Designing a Nanobody against Holo-[acyl-carrier-protein] Synthase

The target is holo-[acyl-carrier-protein] synthase from Methylacidiphilaceae, and the binder is a 116-residue nanobody, numbered sequentially rather than by an antibody scheme.

Target sequence: MNILGLGIDLVENSRIESLYNRFGEHFLKKIYREAELSYCFSMANPIPHLAARFAAKEAAIKALGSPVAHWKDIEVASRKNSPPTLLFYGNLFKLCSARGVSSVYLSFTHTPLASSAVVILGG

Starting design: QVQLVESGGGLVQPGGRLRLSCAASGFDMDRYIMQWYRQSPGTERELVAAILIFLDLIDYGDSVKGRFTISRDNAKTTVYLEMNSLKPEDTATYYCSAKNNRAEYWGRGTQVTVSS

Folding the sequences together gives this model.
Amino acid sequence: MNILGLGIDLVENSRIESLYNRFGEHFLKKIYREAELSYCFSMANPIPHLAARFAAKEAAIKALGSPVAHWKDIEVASRKNSPPTLLFYGNLFKLCSARGVSSVYLSFTHTPLASSAVVILGG
Amino acid sequence: QVQLVESGGGLVQPGGRLRLSCAASGFDMDRYIMQWYRQSPGTERELVAAILIFLDLIDYGDSVKGRFTISRDNAKTTVYLEMNSLKPEDTATYYCSAKNNRAEYWGRGTQVTVSS
Repeated sequence: MNILGLGIDLVENSRIESLYNRFGEHFLKKIYREAELSYCFSMANPIPHLAARFAAKEAAIKALGSPVAHWKDIEVASRKNSPPTLLFYGNLFKLCSARGVSSVYLSFTHTPLASSAVVILGG
Repeated sequence: QVQLVESGGGLVQPGGRLRLSCAASGFDMDRYIMQWYRQSPGTERELVAAILIFLDLIDYGDSVKGRFTISRDNAKTTVYLEMNSLKPEDTATYYCSAKNNRAEYWGRGTQVTVSS
């Protein structure tokens, strides 16, 4: 297996909170897919979960090495008691296919203050 | 060092137009919430408009929606407030602000007076 890309990102939870407080649904709809919002808002405090997904999307963009304009072409798919997975749509899906990406590894964590994500693309 | 310098204020008749500018330096404007606030004597500051360039998000205060437009230049060094259909109630000192989750900066303000 070859590592085709690596990305890491750290996001302060308060940054996400500030954006949500100022822009509300406009912010949410710009960044997240409905499934991601449904999952995050099922939590007692959605902010760290939103921040983790923001970090995961930034990390994925860095791993792809692409100047990305389409946040909703990346989705963090989550299920209770299962590891999260990362899905690519549209032009990012095509880019992954063209680079020979066959495996996507995602890990993230958060504290009350910050959220971080790492993405590795394997081929 | 962060600097925010407002300009373009002045005296204008009701129904008139005015364009305010906020020249910004010393920080990455793209990642800050750039804001226009206004304040009349004896009142609290009121949000007029906000823009986050990075995510292309814009918000307006209820009293100016449809009449004012916030924008920026291509070089991301200046934020504008286009004010149309001005009313005497729009008379205030207008302040440019730059805010993120850690810091908030303010300009000195520029006066807008709407009067016959």

The starting design sits against a mostly helical surface. Its CDR2 covers a nonpolar patch that includes target Leu19, Phe23, Phe27 and Trp71. CDR1 and the framework surround target Arg22, while CDR3 reaches target Glu12, Ser14 and Arg15.

All structures and outcomes here are computed, with each effect judged from a predicted interface rather than measured. Every edit is made to the binder and compared with the working design, the best so far.

1. Problem: Binder Leu52 in CDR2 rests against target Leu19 and Phe23. What does valine in place of Leu52 do? Solution: Predicted binding is greatly reduced, and leucine stays. Valine touches the same pair, but binder Ile33 loses target Arg22, while the backbone of binder Leu55 gains a hydrogen bond to target Lys30. Branching next to the backbone may reshape the loop unfavorably.

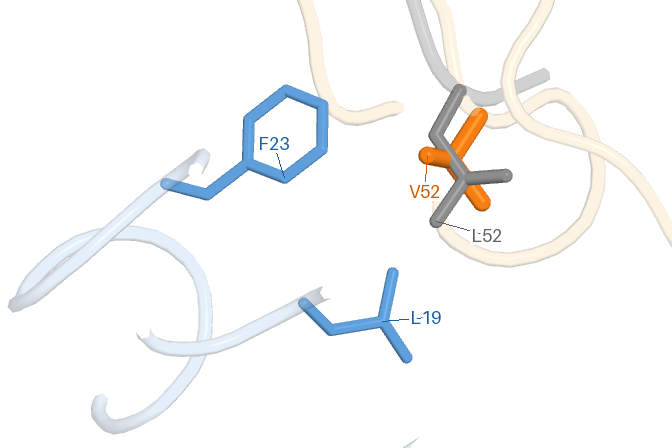
Valine in place of Leu52 beside target Leu19 and Phe23, with the old side chain gray, the new one orange and target residues blue. Throughout, dashed lines are the polar contacts of just the one model drawn; the text counts only contacts that most of the models share.

2. Problem: Binder Leu57 in CDR2 contacts target Phe23, His26, Phe27 and Lys30. How does phenylalanine in place of Leu57 fare? Solution: The calculation strongly disfavors it, so the edit is dropped. No reliable pose emerges, but a rigid ring may fit poorly in the space leucine fills.

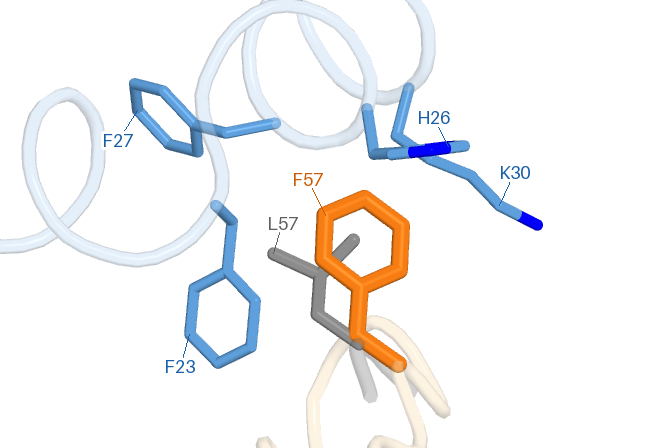
Phenylalanine in place of Leu57, with target Phe23, His26, Phe27 and Lys30.

3. Problem: Binder Asn101 in CDR3 hydrogen-bonds to target Glu12 and Ser14 and lies against Arg15. What follows from lysine in place of Asn101? Solution: The predicted loss is large, and asparagine remains. The binder's position becomes uncertain. A longer side chain probably cannot reproduce the compact amide's hydrogen bonds.

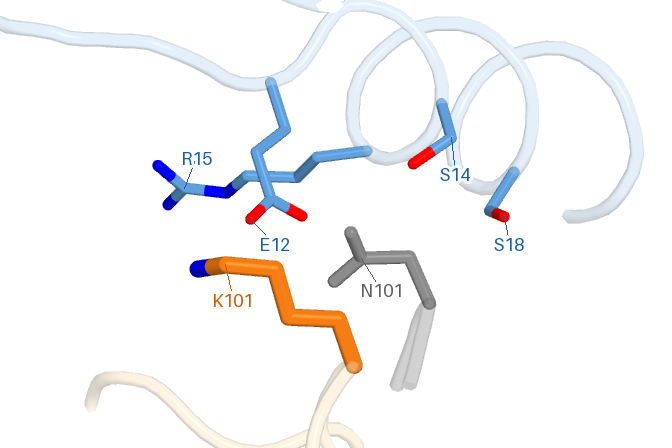
Lysine in place of Asn101, with target Glu12, Ser14, Arg15 and Ser18.

4. Problem: Binder Arg31 in CDR1 forms a salt bridge with target Glu58, close to the like charge of target Arg15. What about tyrosine in place of Arg31? Solution: Predicted binding is essentially unchanged, and the edit is not kept. Tyrosine finds no consistent partner on the target. Losing an attraction and a repulsion together may roughly cancel.

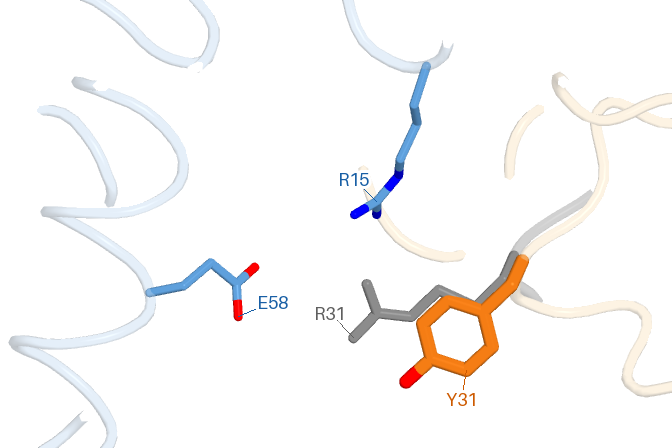
Tyrosine in place of Arg31, with target Arg15 and Glu58.

5. Problem: Binder Phe54 in CDR2 touches Trp71 and the target's own Phe54. What is the effect of tyrosine in place of binder Phe54? Solution: Predicted binding is improved, and this becomes the working design. The ring still meets target Phe54, though no longer Trp71, and a hydrogen bond forms to target Arg15. The added hydroxyl seems to suit this border between aromatic and charged residues.

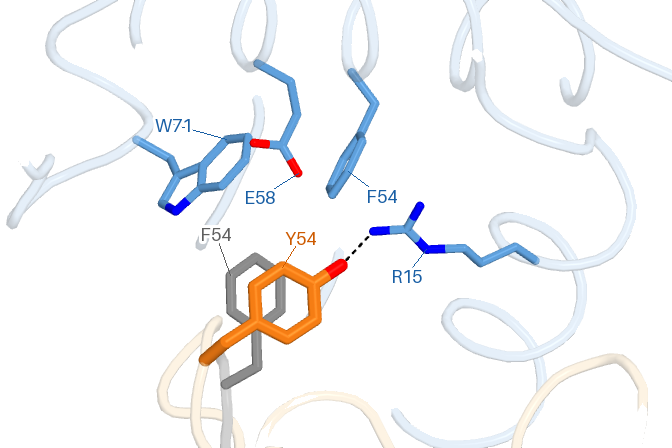
Tyrosine in place of binder Phe54, with target Arg15, Phe54, Glu58 and Trp71.

6. Problem: Binder Leu52 lies against target Leu19 and Phe23. How does glutamate in place of Leu52 compare? Solution: Computed binding goes up, and Glu52 joins Tyr54 in the working design. Glutamate keeps both contacts. Binder Leu55 gains contact with target Leu19 and a backbone hydrogen bond to Lys30, while binder Arg31 no longer sits near target Arg15. The benefit may be indirect, although the hydrogen bond alone cannot explain it, since valine produces that too.

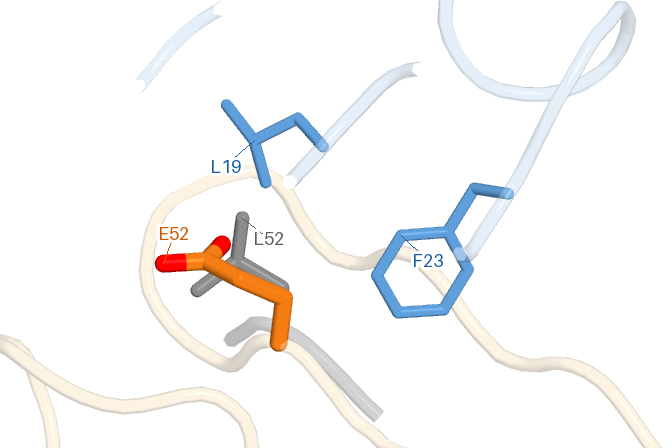
Glutamate in place of Leu52, with target Leu19 and Phe23.

7. Problem: Binder Arg102 in CDR3 makes a salt bridge with target Glu12. What happens with lysine in place of Arg102? Solution: The design scores about level with the working design, which keeps arginine. Lysine makes the same bridge, suggesting that either positive side chain serves.

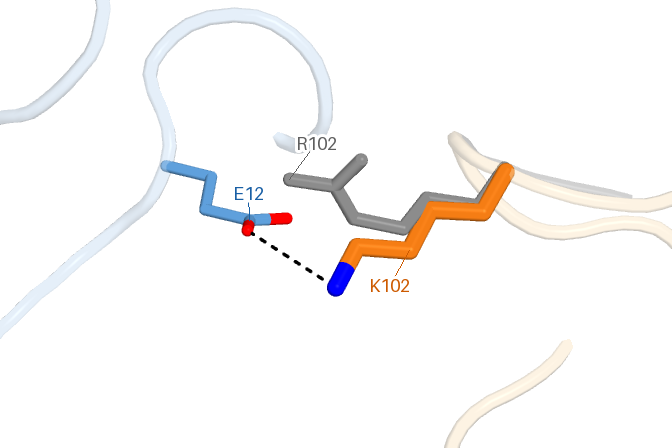
Lysine in place of Arg102, with target Glu12.

8. Problem: In the working design, binder Tyr54 now hydrogen-bonds to target Glu58 and touches Trp71. What does glycine in place of Tyr54 do? Solution: Predicted binding is reduced, so tyrosine stays. Glycine makes no lasting target contact, binder Asp56 loses a salt bridge with target Lys30, and binder Arg31 is again near target Arg15. Removing the ring probably costs both surface contact and support for the loop.

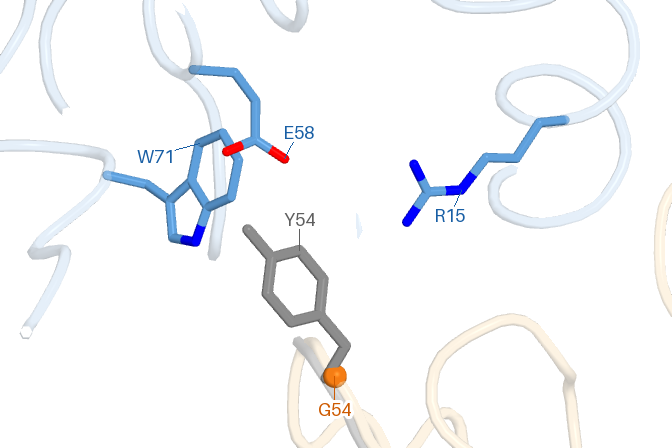
Glycine in place of Tyr54, with target Arg15, Glu58 and Trp71.

9. Problem: Binder Gln35 in CDR1 hydrogen-bonds to target Arg22. How does aspartate in place of Gln35 fare? Solution: It is disfavored by the calculation and set aside. Aspartate forms a salt bridge with Arg22, but binder Tyr37 and Ala50 lose their contacts with that arginine, and the bridge from binder Asp56 to target Lys30 disappears. The shorter acid may draw Arg22 away from its other partners.

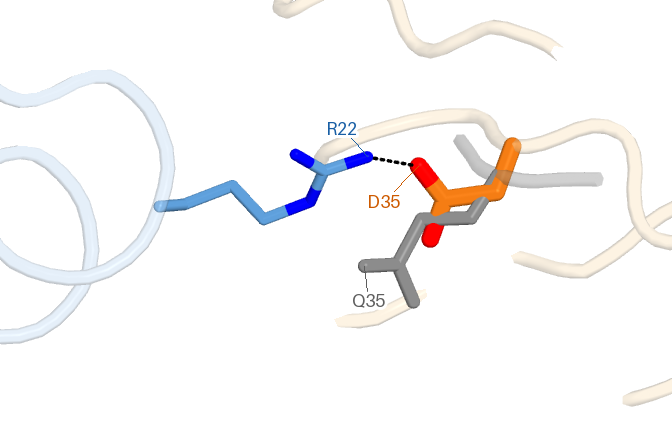
Aspartate in place of Gln35, with target Arg22.

10. Problem: Binder Asn101 hydrogen-bonds to target Glu12 and Ser14, beside Arg15. What comes of tryptophan in place of Asn101? Solution: Computed binding goes down sharply, and the edit is discarded. The ring touches all three residues but makes neither hydrogen bond. Together with the lysine result, this suggests a site suited to a small polar side chain.

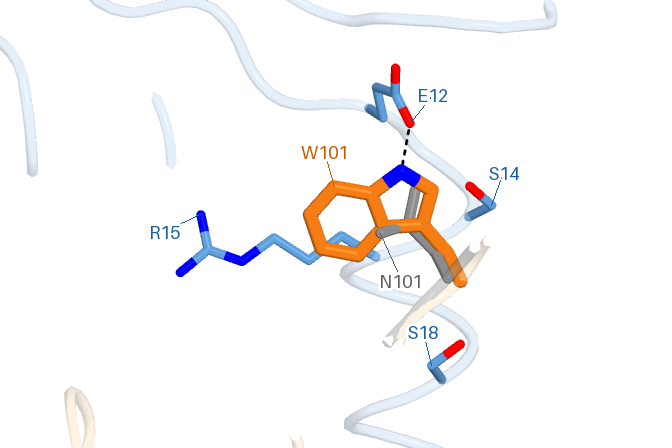
Tryptophan in place of Asn101, with target Glu12, Ser14, Arg15 and Ser18.

11. Problem: Binder Leu57 now contacts target Phe23, Phe27 and Lys30. What does valine in place of Leu57 change? Solution: The design scores far below the working design, so leucine remains. Valine keeps Phe23 and Lys30 but misses Phe27, and is probably too short to fill the space.

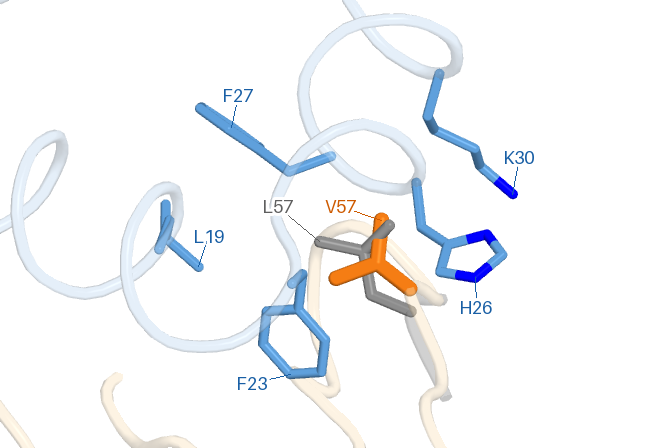
Valine in place of Leu57, with target Leu19, Phe23, His26, Phe27 and Lys30.

12. Problem: Binder Leu55 in CDR2 nestles among target Leu19, Phe27, Ile31, Phe54 and Trp71, with its backbone hydrogen-bonded to Lys30. What about glutamate in place of Leu55? Solution: A large predicted loss rules the edit out. The calculation settles on no dependable pose. Burying a charge in such a nonpolar pocket is likely to be costly.

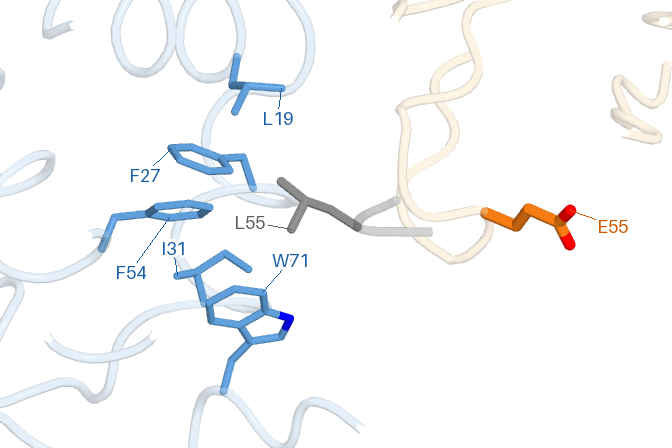
Glutamate in place of Leu55, laid onto the earlier design's pose, with target Leu19, Phe27, Ile31, Phe54 and Trp71.

13. Problem: Binder Asp59 in CDR2 touches target Phe23. How does glutamate in place of Asp59 compare? Solution: Computed binding holds about steady, and aspartate is retained. Glutamate touches the same ring, so there appears to be room for the extra carbon but no benefit from it.

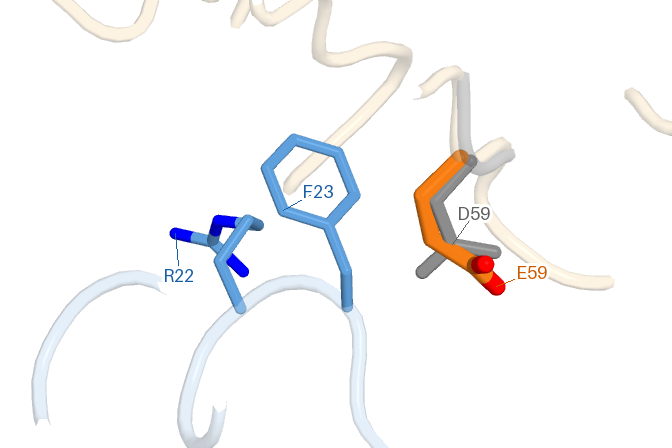
Glutamate in place of Asp59, with target Arg22 and Phe23.

14. Problem: Binder Asp56 in CDR2 holds target Lys30 through a salt bridge and a backbone hydrogen bond. What follows from glycine in place of Asp56? Solution: There is no clear predicted change, and the working design stands. The backbone bond survives while the bridge goes. The bridge therefore seems to add little, and is unlikely by itself to explain the losses in other designs that lack it.

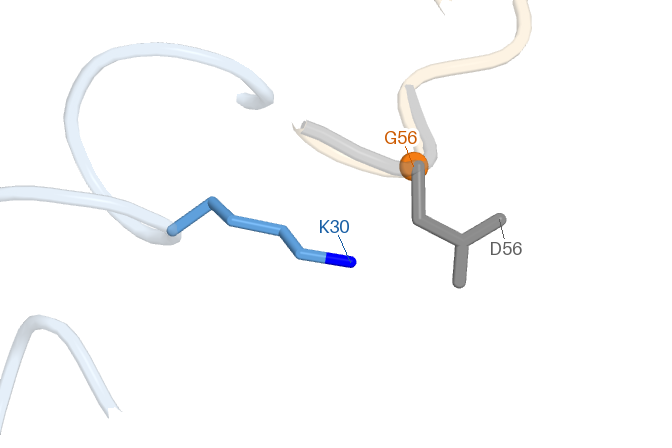
Glycine in place of Asp56, with target Lys30.

15. Problem: Binder Glu52 leans on target Leu19 and Phe23. What is the effect of isoleucine in place of Glu52? Solution: Predicted binding is greatly reduced, and glutamate stays. Isoleucine touches the same pair, but binder Tyr54 shifts from target Glu58 to Arg15, and binder Leu55 loses its backbone bond to target Lys30. Unlike leucine and glutamate, both isoleucine and valine branch at the beta carbon, a shape this position may not tolerate.

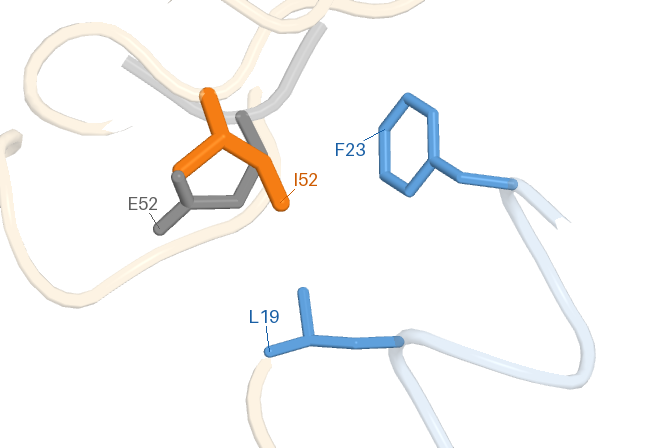
Isoleucine in place of Glu52, with target Leu19 and Phe23.

16. Problem: Binder Leu57 sits against target Phe23, Phe27 and Lys30. How does methionine in place of Leu57 fare? Solution: Computed binding goes down, though less than with phenylalanine or valine, and leucine is kept. Methionine retains all three contacts, while binder Asp56 loses its bridge to target Lys30. The contacts do not really explain the drop; leucine's shape may simply fit better.

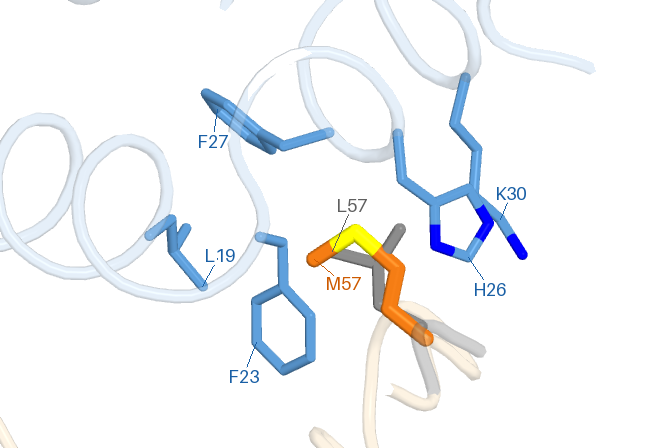
Methionine in place of Leu57, with target Leu19, Phe23, His26, Phe27 and Lys30.

The best design overall carries tyrosine in place of Phe54 and glutamate in place of Leu52. Its predicted binding is far better than that of the starting design, and its interface is modelled with confidence.

Final design: QVQLVESGGGLVQPGGRLRLSCAASGFDMDRYIMQWYRQSPGTERELVAAIEIYLDLIDYGDSVKGRFTISRDNAKTTVYLEMNSLKPEDTATYYCSAKNNRAEYWGRGTQVTVSS

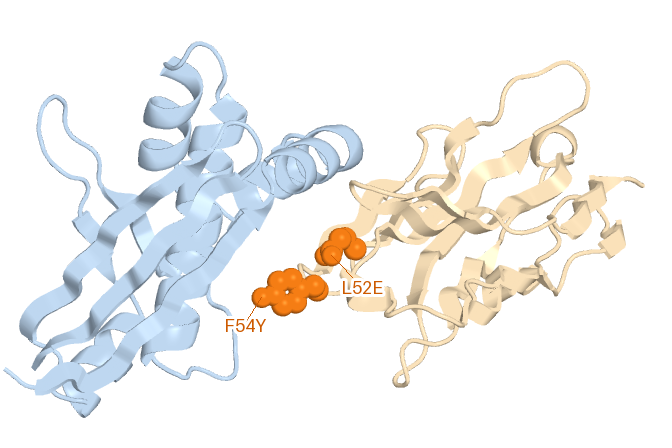
The whole final complex, with the target pale blue, the binder pale orange and the side chains that differ from the start as orange spheres.

Against this target, the predictions favor an interface carried by CDR2. They prefer leucine at binder position 55, in the nonpolar pocket, and at 57, against target Phe23 and Phe27. Position 54 does best with tyrosine, which offers both a ring and a hydroxyl, and 52 with glutamate. Around this core, they favor binder Gln35 hydrogen-bonding to target Arg22, and binder Asn101 to target Glu12 and Ser14. Binder positions 31, 56, 59 and 102 tolerate the one edit tried at each, though 102 is tested only with its positive charge intact.

The predictions disfavor beta-branched side chains at binder position 52, glycine at 54, a negative charge at 55, departures from leucine's shape at 57, long or bulky residues at 101, and aspartate at 35, even though it adds a salt bridge.